Designing a minibinder for a radical SAM protein

The target is a radical SAM protein from Verrucomicrobiota.

Target sequence: MDVSGDGHRHAATTKLEVAMGLETAHPQVLEKLNKRMTLDQFRRAAEFLRKNELALRVFILVKPPFLDETEALLWAKRSIDFAFDCGATVVSLIPTRFGNGALEALAEHGDFFPPKVATLEAALEYGVGLRRGRAFADLWDLQKFADCPACFEQRRARLLEMNLGQAVPARVVCGRCREGLPGNGTSALH

Starting binder sequence: GKEKMLELEDKDGIIRRIRVSRDEDGNRVLKVTIRDKKTGEERSEEVTATKENPYLRIDFDFD

The predicted pose of the binder on its target:
């Protein structure tokens, strides 16, 4: 194989991926989070990476502060759409976690409550189902988001299956917490 | 090869740069720099992508 006249062939044998934190496509929440890059600046950075043949992975917060559960799912989906529109090949969905003091303070004022596992699950289902790229949920310490012991392990297993297979298996149905019942989306639950 | 750079300035005068270049071995190098225009304070992070570690993570916003 002759590659001597094409330096791009050496670059193509090692695919480089840059990860960028979006957090959320919700412009008012971004401002309240003190994210200094605007969505337009994020898009400009993403285009720069694309022009330099760098793959893009985007980190998205599921249920950042200032959103209720219904809004959280909506804006997770919109953030996924925004990331793929910017040319991301991978989106990583991060359930918003306590641990930095700021979120604990916001929770005391009623401005933050962590997402349900089912909300993360629905966001991942959407991202995988789009077939626009790969989508992953961060499953680290997932039990801290568990709100129903009857279905938690099944939902964890389903999340892992979606991460590994990039296909959407049958939904977990739980009569105890009502997540996954026919006609019952996560948007109505609080 | 040639260096490529993007620079963005926010409303607070914080300048963010990302630069793509290659080192002496031909590895892709990404450098992100944040500079406060008012104080001249600056910090940066640099990563090199190699065959052994081709995945790069840089938080361009540094938030």
């Amino acid at each position: 194989m002759d590659v001597s006249g094409d330096g791009h062939r050496h670059a193509a044998t090692t695919k480089l991926e840059v990860a960028m934190g979006l957090e959320t496509a919700h412009p008012q929440v971004l401002e309240k989070l003190n994210k200094r890059m605007t969505l337009d600046q994020f898009r400009r950075a993403a285009e720069f990476l694309r022009k330099n043949e760098l793959a893009l992975r985007v980190f998205i917060l599921v249920k950042p502060p200032f959103l209720d559960e219904t809004e959280a799912l909506l804006w997770a989906k919109r953030s996924i759409d925004f990331a793929f529109d910017c040319g991301a090949t991978v989106v990583s969905l991060i359930p918003t976690r306590f641990g930095n003091g700021a979120l604990e303070a916001l929770a005391e004022h009623g401005d933050f409550f962590p997402p349900k596992v089912a909300t993360l699950e629905a966001a991942l289902e959407y991202g995988v189902g789009l077939r626009r790229g790969r989508a992953f949920a961060d499953l680290w310490d997932l039990q801290k988001f568990a709100d129903c012991p009857a279905c938690f392990e099944q939902r964890r297993a389903r999340l892992l299956e979606m991460n590994l297979g990039q296909a959407v298996p049958a939904r977990v149905v739980c009569g105890r917490c009502r997540e996954g019942l026919p006609g019952n989306g996560t948007s109505a639950l609080h | 090869g040639k260096e490529k750079m993007l620079e963005l300035e926010d409303k607070d005068g914080i300048i963010r740069r990302i630069r793509v270049s290659r080192d002496e071995d031909g590895n892709r190098v990404l450098k992100v720099t944040i500079r406060d225009k008012k104080t001249g304070e600056e910090r940066s992070e640099e990563v090199t992508a190699t065959k052994e570690n081709p995945y790069l993570r840089i938080d361009f916003d540094f938030d």

All structures and outcomes described here are computed predictions, and none has been measured in an experiment.

Step 1 makes L56F and D59V in the binder's fifth strand, and the result ranks about level with the starting design. Position 56 hydrogen bonds to target Glu17 backbone to backbone, which either side chain allows, while position 59 only grazes target Ala19 before and after. The starting design remains the parent, the best design so far, on which the next step builds.

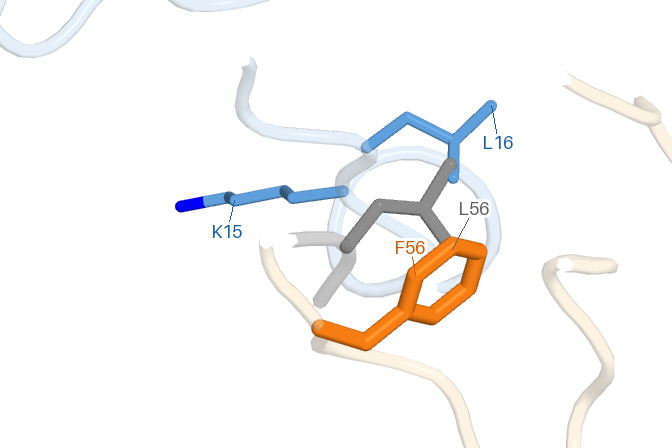
L56F near target Lys15 and Leu16, with the old binder laid onto the new pose, the old side chain in gray, the new one in orange and target residues in blue. Dashes in these pictures mark polar contacts in a single prediction; a bond that most other predictions lack is treated as absent in the text.

Step 2 tries K4F in a loop near the binder's N terminus, with no real change in predicted binding. Phenylalanine lies against target Phe48 and Asn52, just as lysine does. An aromatic ring beside Phe48 seems to offer no advantage over lysine's long hydrocarbon stem, so Lys4 stays.

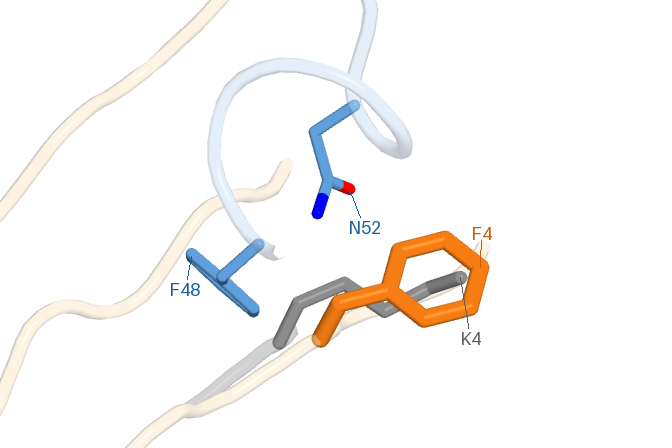
K4F beside target Phe48 and Asn52.

Step 3 combines two loop mutations, K51P and F62M, and the modelled interaction gets stronger. Neither position has a lasting contact with the target, before or after. Elsewhere, binder Arg57 gains a salt bridge to target Glu17 and a contact with the target's own Arg57, while binder Tyr55 leaves Glu17. Proline might stiffen the loop leading into the fifth strand, but the cause is unclear and neither mutation can be credited alone. Both pass into the new parent.

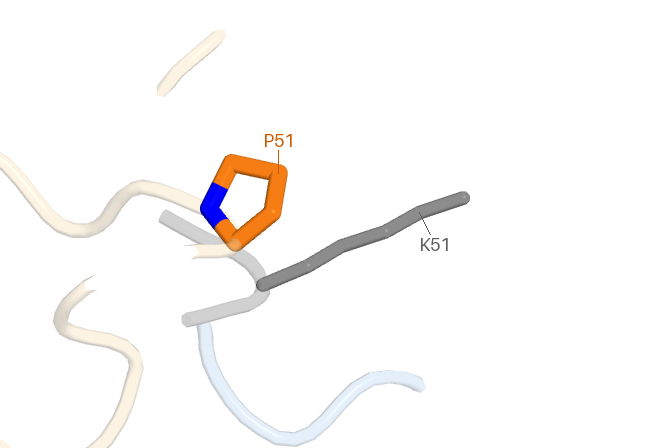
K51P, with the old binder laid onto the new pose and no target residue near enough to draw.

Step 4, R16K in the second strand, leaves the ranking much as it is. Arginine rests against target Met37, whereas lysine keeps the positive charge but hardly reaches that residue. This contact appears to contribute little, and the parent is retained.

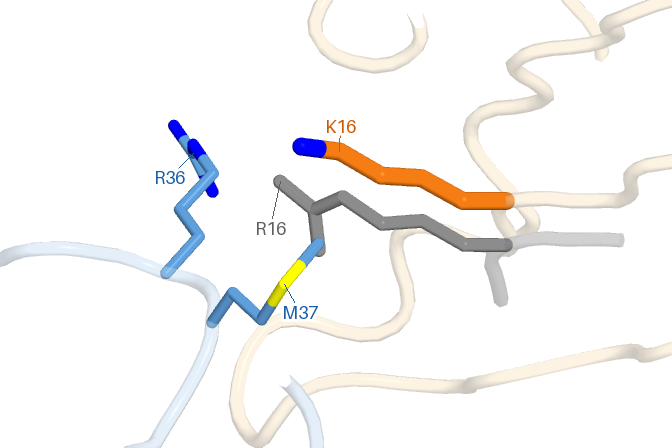
R16K with target Arg36 and Met37.

Step 5 puts two aromatic residues into that strand, R16Y and I18F, and ranks far worse. Tyrosine still meets target Met37, and phenylalanine touches target Ala45 as well as isoleucine's partner, Phe48. However, the binder shifts on the target, its Tyr55 loses target Lys15, and its Arg57 loses the salt bridge to Glu17. The added bulk may not fit the original pose, though either ring or both could be responsible. The pair is discarded.

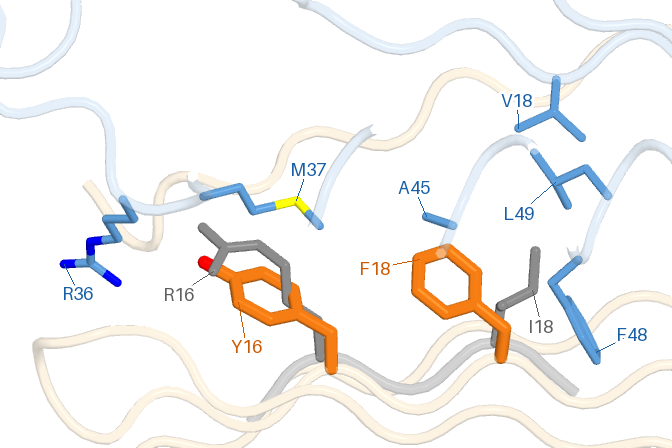
R16Y and I18F among target Val18, Arg36, Met37, Ala45, Phe48 and Leu49.

Step 6 makes L56Q in the fifth strand and is predicted to strengthen binding. Glutamine keeps leucine's contact with target Leu16 and its backbone pairing with Glu17, then extends that pairing to Lys15. Binder Lys11 also gains a hydrogen bond to target Asn34, and binder Arg57 settles against Glu17. Since the new bond at position 56 involves only backbone atoms, glutamine probably helps indirectly, letting the strand lie in a way that leucine and the earlier phenylalanine do not. L56Q joins the parent.

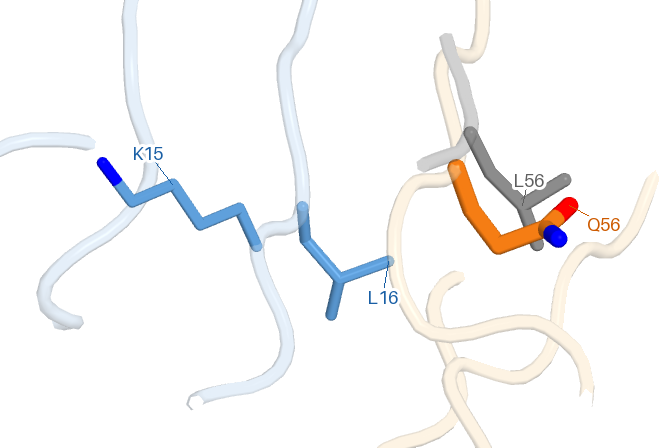
L56Q alongside target Lys15 and Leu16.

Step 7 shortens a third-strand side chain with L30A, and the modelled interaction holds steady. Leucine touches target Leu16 and Leu54, while alanine reaches only Leu16. Binder Arg28 and Gln56 also lose touch with Leu16. This hydrophobic patch seems to tolerate looser packing, but with nothing gained, Leu30 stays.

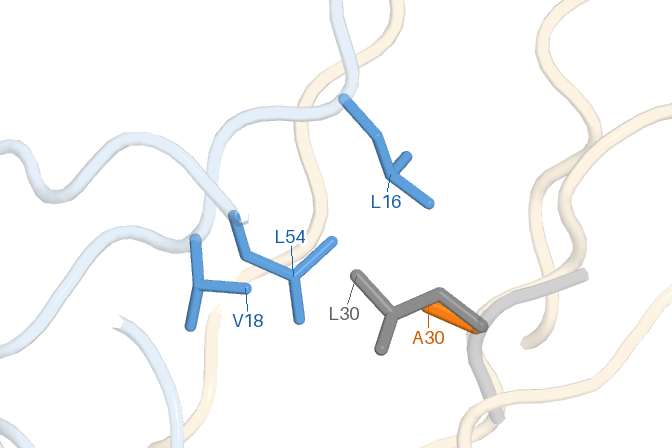
L30A facing target Leu16, Val18 and Leu54.

Step 8 pairs K11P in a loop with I18L in the second strand, and it ranks about even with the parent. Proline gives up lysine's hydrogen bond to target Asn34, and neighbouring binder Asp12 loses its salt bridge to target Arg36. Leucine keeps isoleucine's contact with target Phe48 but not with Val18. The loop's polar bonds look dispensable, perhaps because water competes for them. Neither mutation is kept.

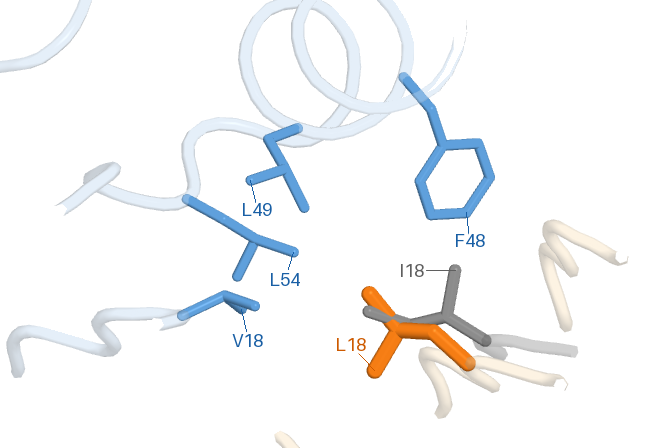
I18L with target Val18, Phe48, Leu49 and Leu54.

Step 9 makes I18L alone, and predicted binding is again essentially unchanged. The side chain still meets target Phe48 and still loses target Val18. An aliphatic residue of the same size evidently serves about as well, which also suggests that the previous step hides no large opposing effects. The parent keeps Ile18.

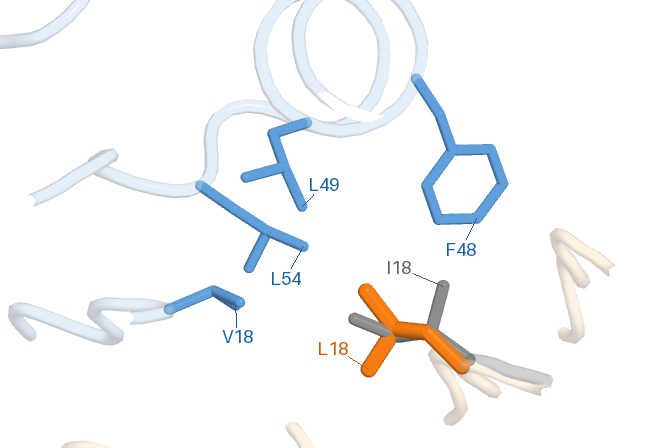
I18L on its own, near target Val18, Phe48, Leu49 and Leu54.

Step 10 removes a loop charge with D12Q, to little effect on the ranking. Aspartate's salt bridge to target Arg36 disappears, and glutamine merely brushes Asn34 and Arg36. This is more direct evidence that the model does not depend on that charge pair. The parent is unchanged.

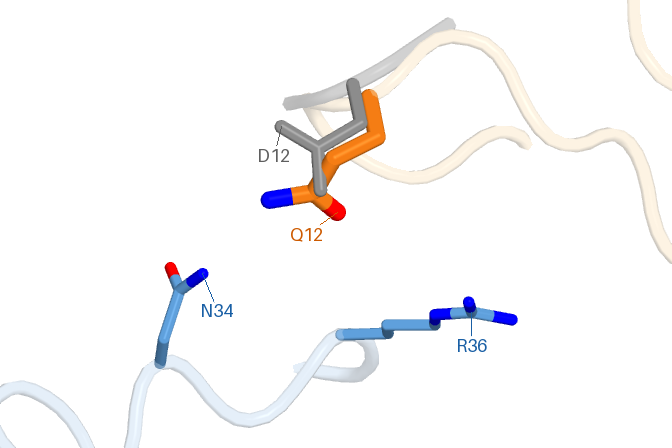
D12Q next to target Asn34 and Arg36.

Step 11 places R57V in the fifth strand, and the modelled interaction is about as strong as before. The binder's arginine forms a salt bridge with target Glu17 and touches target Ala19 and Arg57, whereas valine simply rests against Glu17. Losing the attraction may be offset by removing the repulsion between the two arginines, and valine generally suits strands. The mutation is not carried forward.

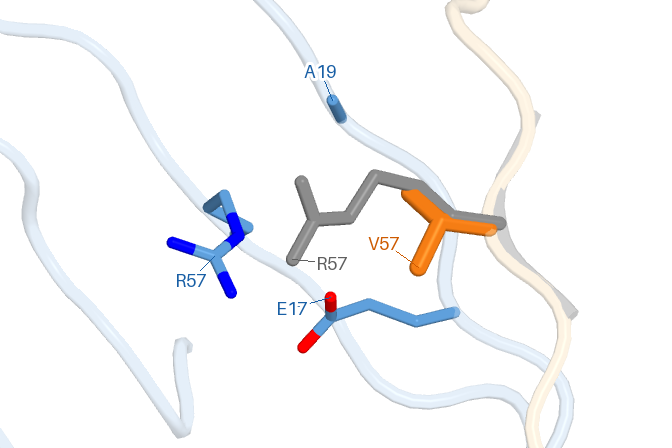
R57V opposite target Glu17, Ala19 and Arg57.

Step 12 combines R28L and L30A in the third strand, and it ranks on a par with the parent. Arginine's hydrogen bonds to the backbone of target Asn52 and Glu53 vanish. The new leucine keeps the contact with target Leu16 and picks up Leu54, which alanine at position 30 no longer reaches. Binder Val47 also meets Leu16. Fresh hydrophobic contacts may compensate for the lost bonds, but the parent stays.

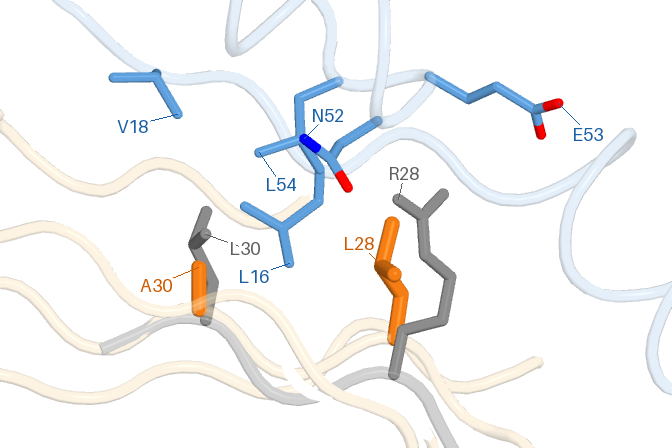
R28L and L30A with target Leu16, Val18, Asn52, Glu53 and Leu54.

Step 13 trims the second strand with V20A, and predicted binding stays about the same. Valine sits against target Phe48 and Asn52, while alanine only skims them. Close packing at this spot appears optional, and the parent keeps Val20.

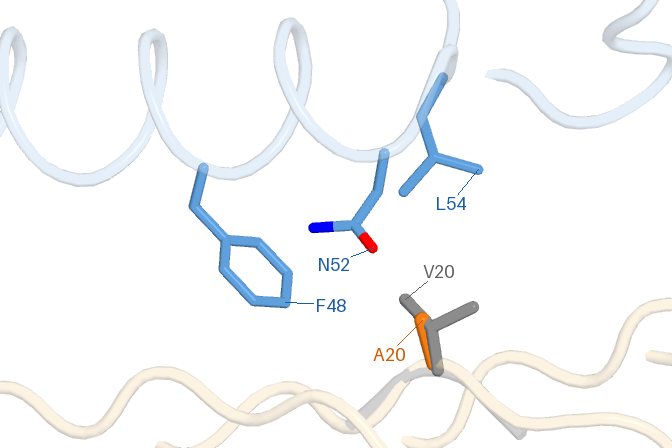
V20A near target Phe48, Asn52 and Leu54.

Step 14 brings L6Y to the first strand, with no appreciable change in rank. Tyrosine retains leucine's contacts with Ala45 and Phe48 on the target helix and adds Arg44. Meanwhile, binder Leu8 loses target Gln41 and binder Val20 loses target Asn52, so the larger ring may just trade contacts. It is not adopted.

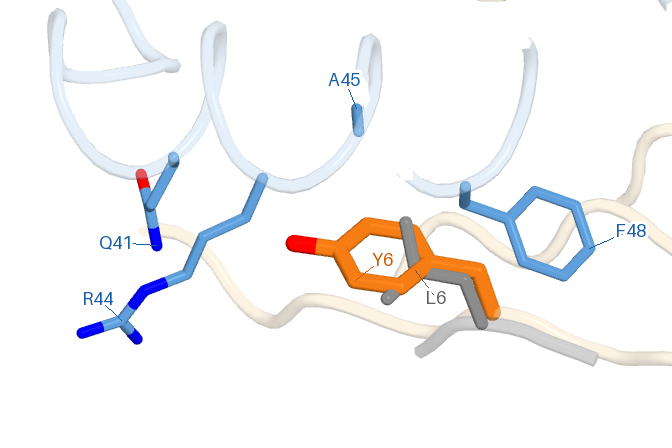
L6Y along target Gln41, Arg44, Ala45 and Phe48.

Step 15 tries Y55K in the fifth strand, and the modelled interaction is little altered. Tyrosine leans on target Lys15, which the new lysine scarcely contacts. Keeping its distance may spare the lysine much repulsion from that like charge. Tyr55 remains in the parent.

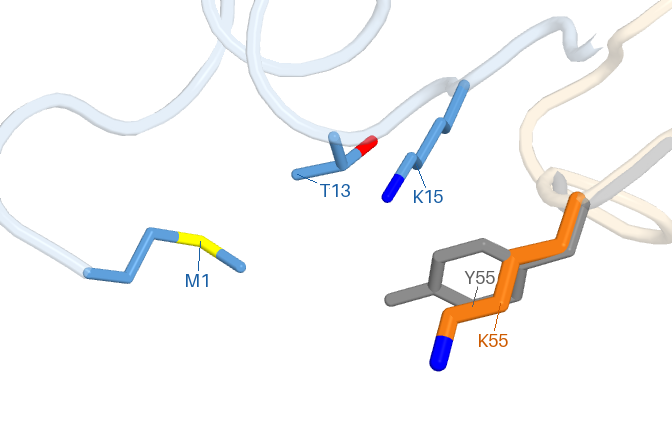
Y55K with target Met1, Thr13 and Lys15.

Step 16 joins L8K in the first strand with F60I in the C-terminal loop, and the pair is predicted to weaken binding. Lysine still touches target Gln41, as leucine does, but adjacent binder Glu9 loses its backbone hydrogen bond to that residue. Isoleucine keeps the backbone pairing with target Ala19, yet it meets Val18 in place of phenylalanine's partners, Met20 and Met37. Methionines make good neighbours for aromatic rings, so that loss is a plausible cause, though it cannot be separated from L8K. Both mutations are dropped.

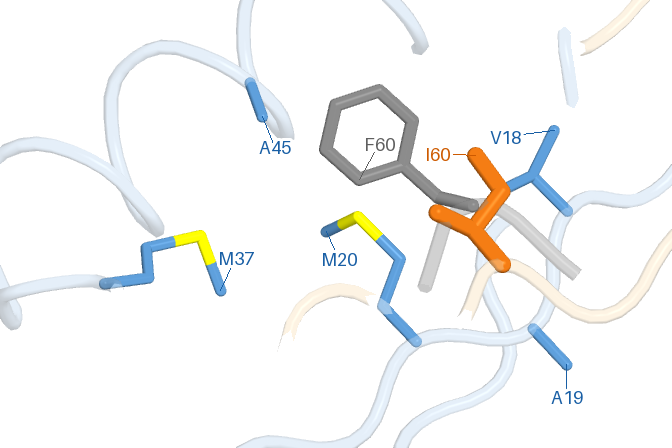
F60I among target Val18, Ala19, Met20, Met37 and Ala45.

The best design overall is the parent from step 6, which carries K51P, L56Q and F62M and ranks far better than the start. Its interface is predicted with confidence.

Final binder sequence: GKEKMLELEDKDGIIRRIRVSRDEDGNRVLKVTIRDKKTGEERSEEVTATPENPYQRIDFDMD

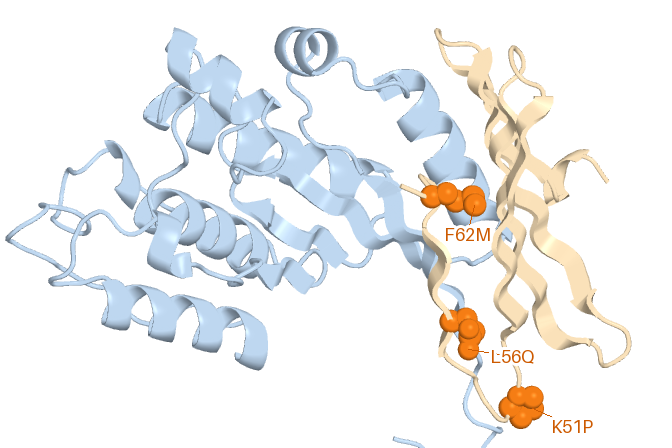
The whole final complex, with the target in pale blue, the binder in pale orange and the side chains of K51P, L56Q and F62M as orange spheres.

For this target, the predictions favor a binder that pairs its backbone with the target strand from Lys15 to Ala19, here through Pro54, Gln56, Ile58 and Phe60. Glutamine is preferred over leucine at position 56, the only gain traced to a single mutation. Binder Pro51 and Met62 are favored as a pair, although neither stays in contact with the target.

Beside that pairing, the modelled interface is largely hydrophobic. Binder Leu6, Ile18 and Val20 gather around target Phe48, binder Leu30 meets target Leu16 and Leu54, and binder Phe60 lies against target Met20 and Met37. A medium aliphatic side chain suits position 18, position 6 accepts tyrosine, and positions 20 and 30 each tolerate alanine. The side-chain contacts of binder positions 11, 12, 28, 55 and 57 appear replaceable, salt bridges included, though they are never all removed at once.

The predictions argue most strongly against placing aromatic rings at binder positions 16 and 18 together, and also against combining lysine at 8 with isoleucine at 60. They favor keeping arginine or lysine at 16, and the cautious choice is to retain leucine at 8 and phenylalanine at 60.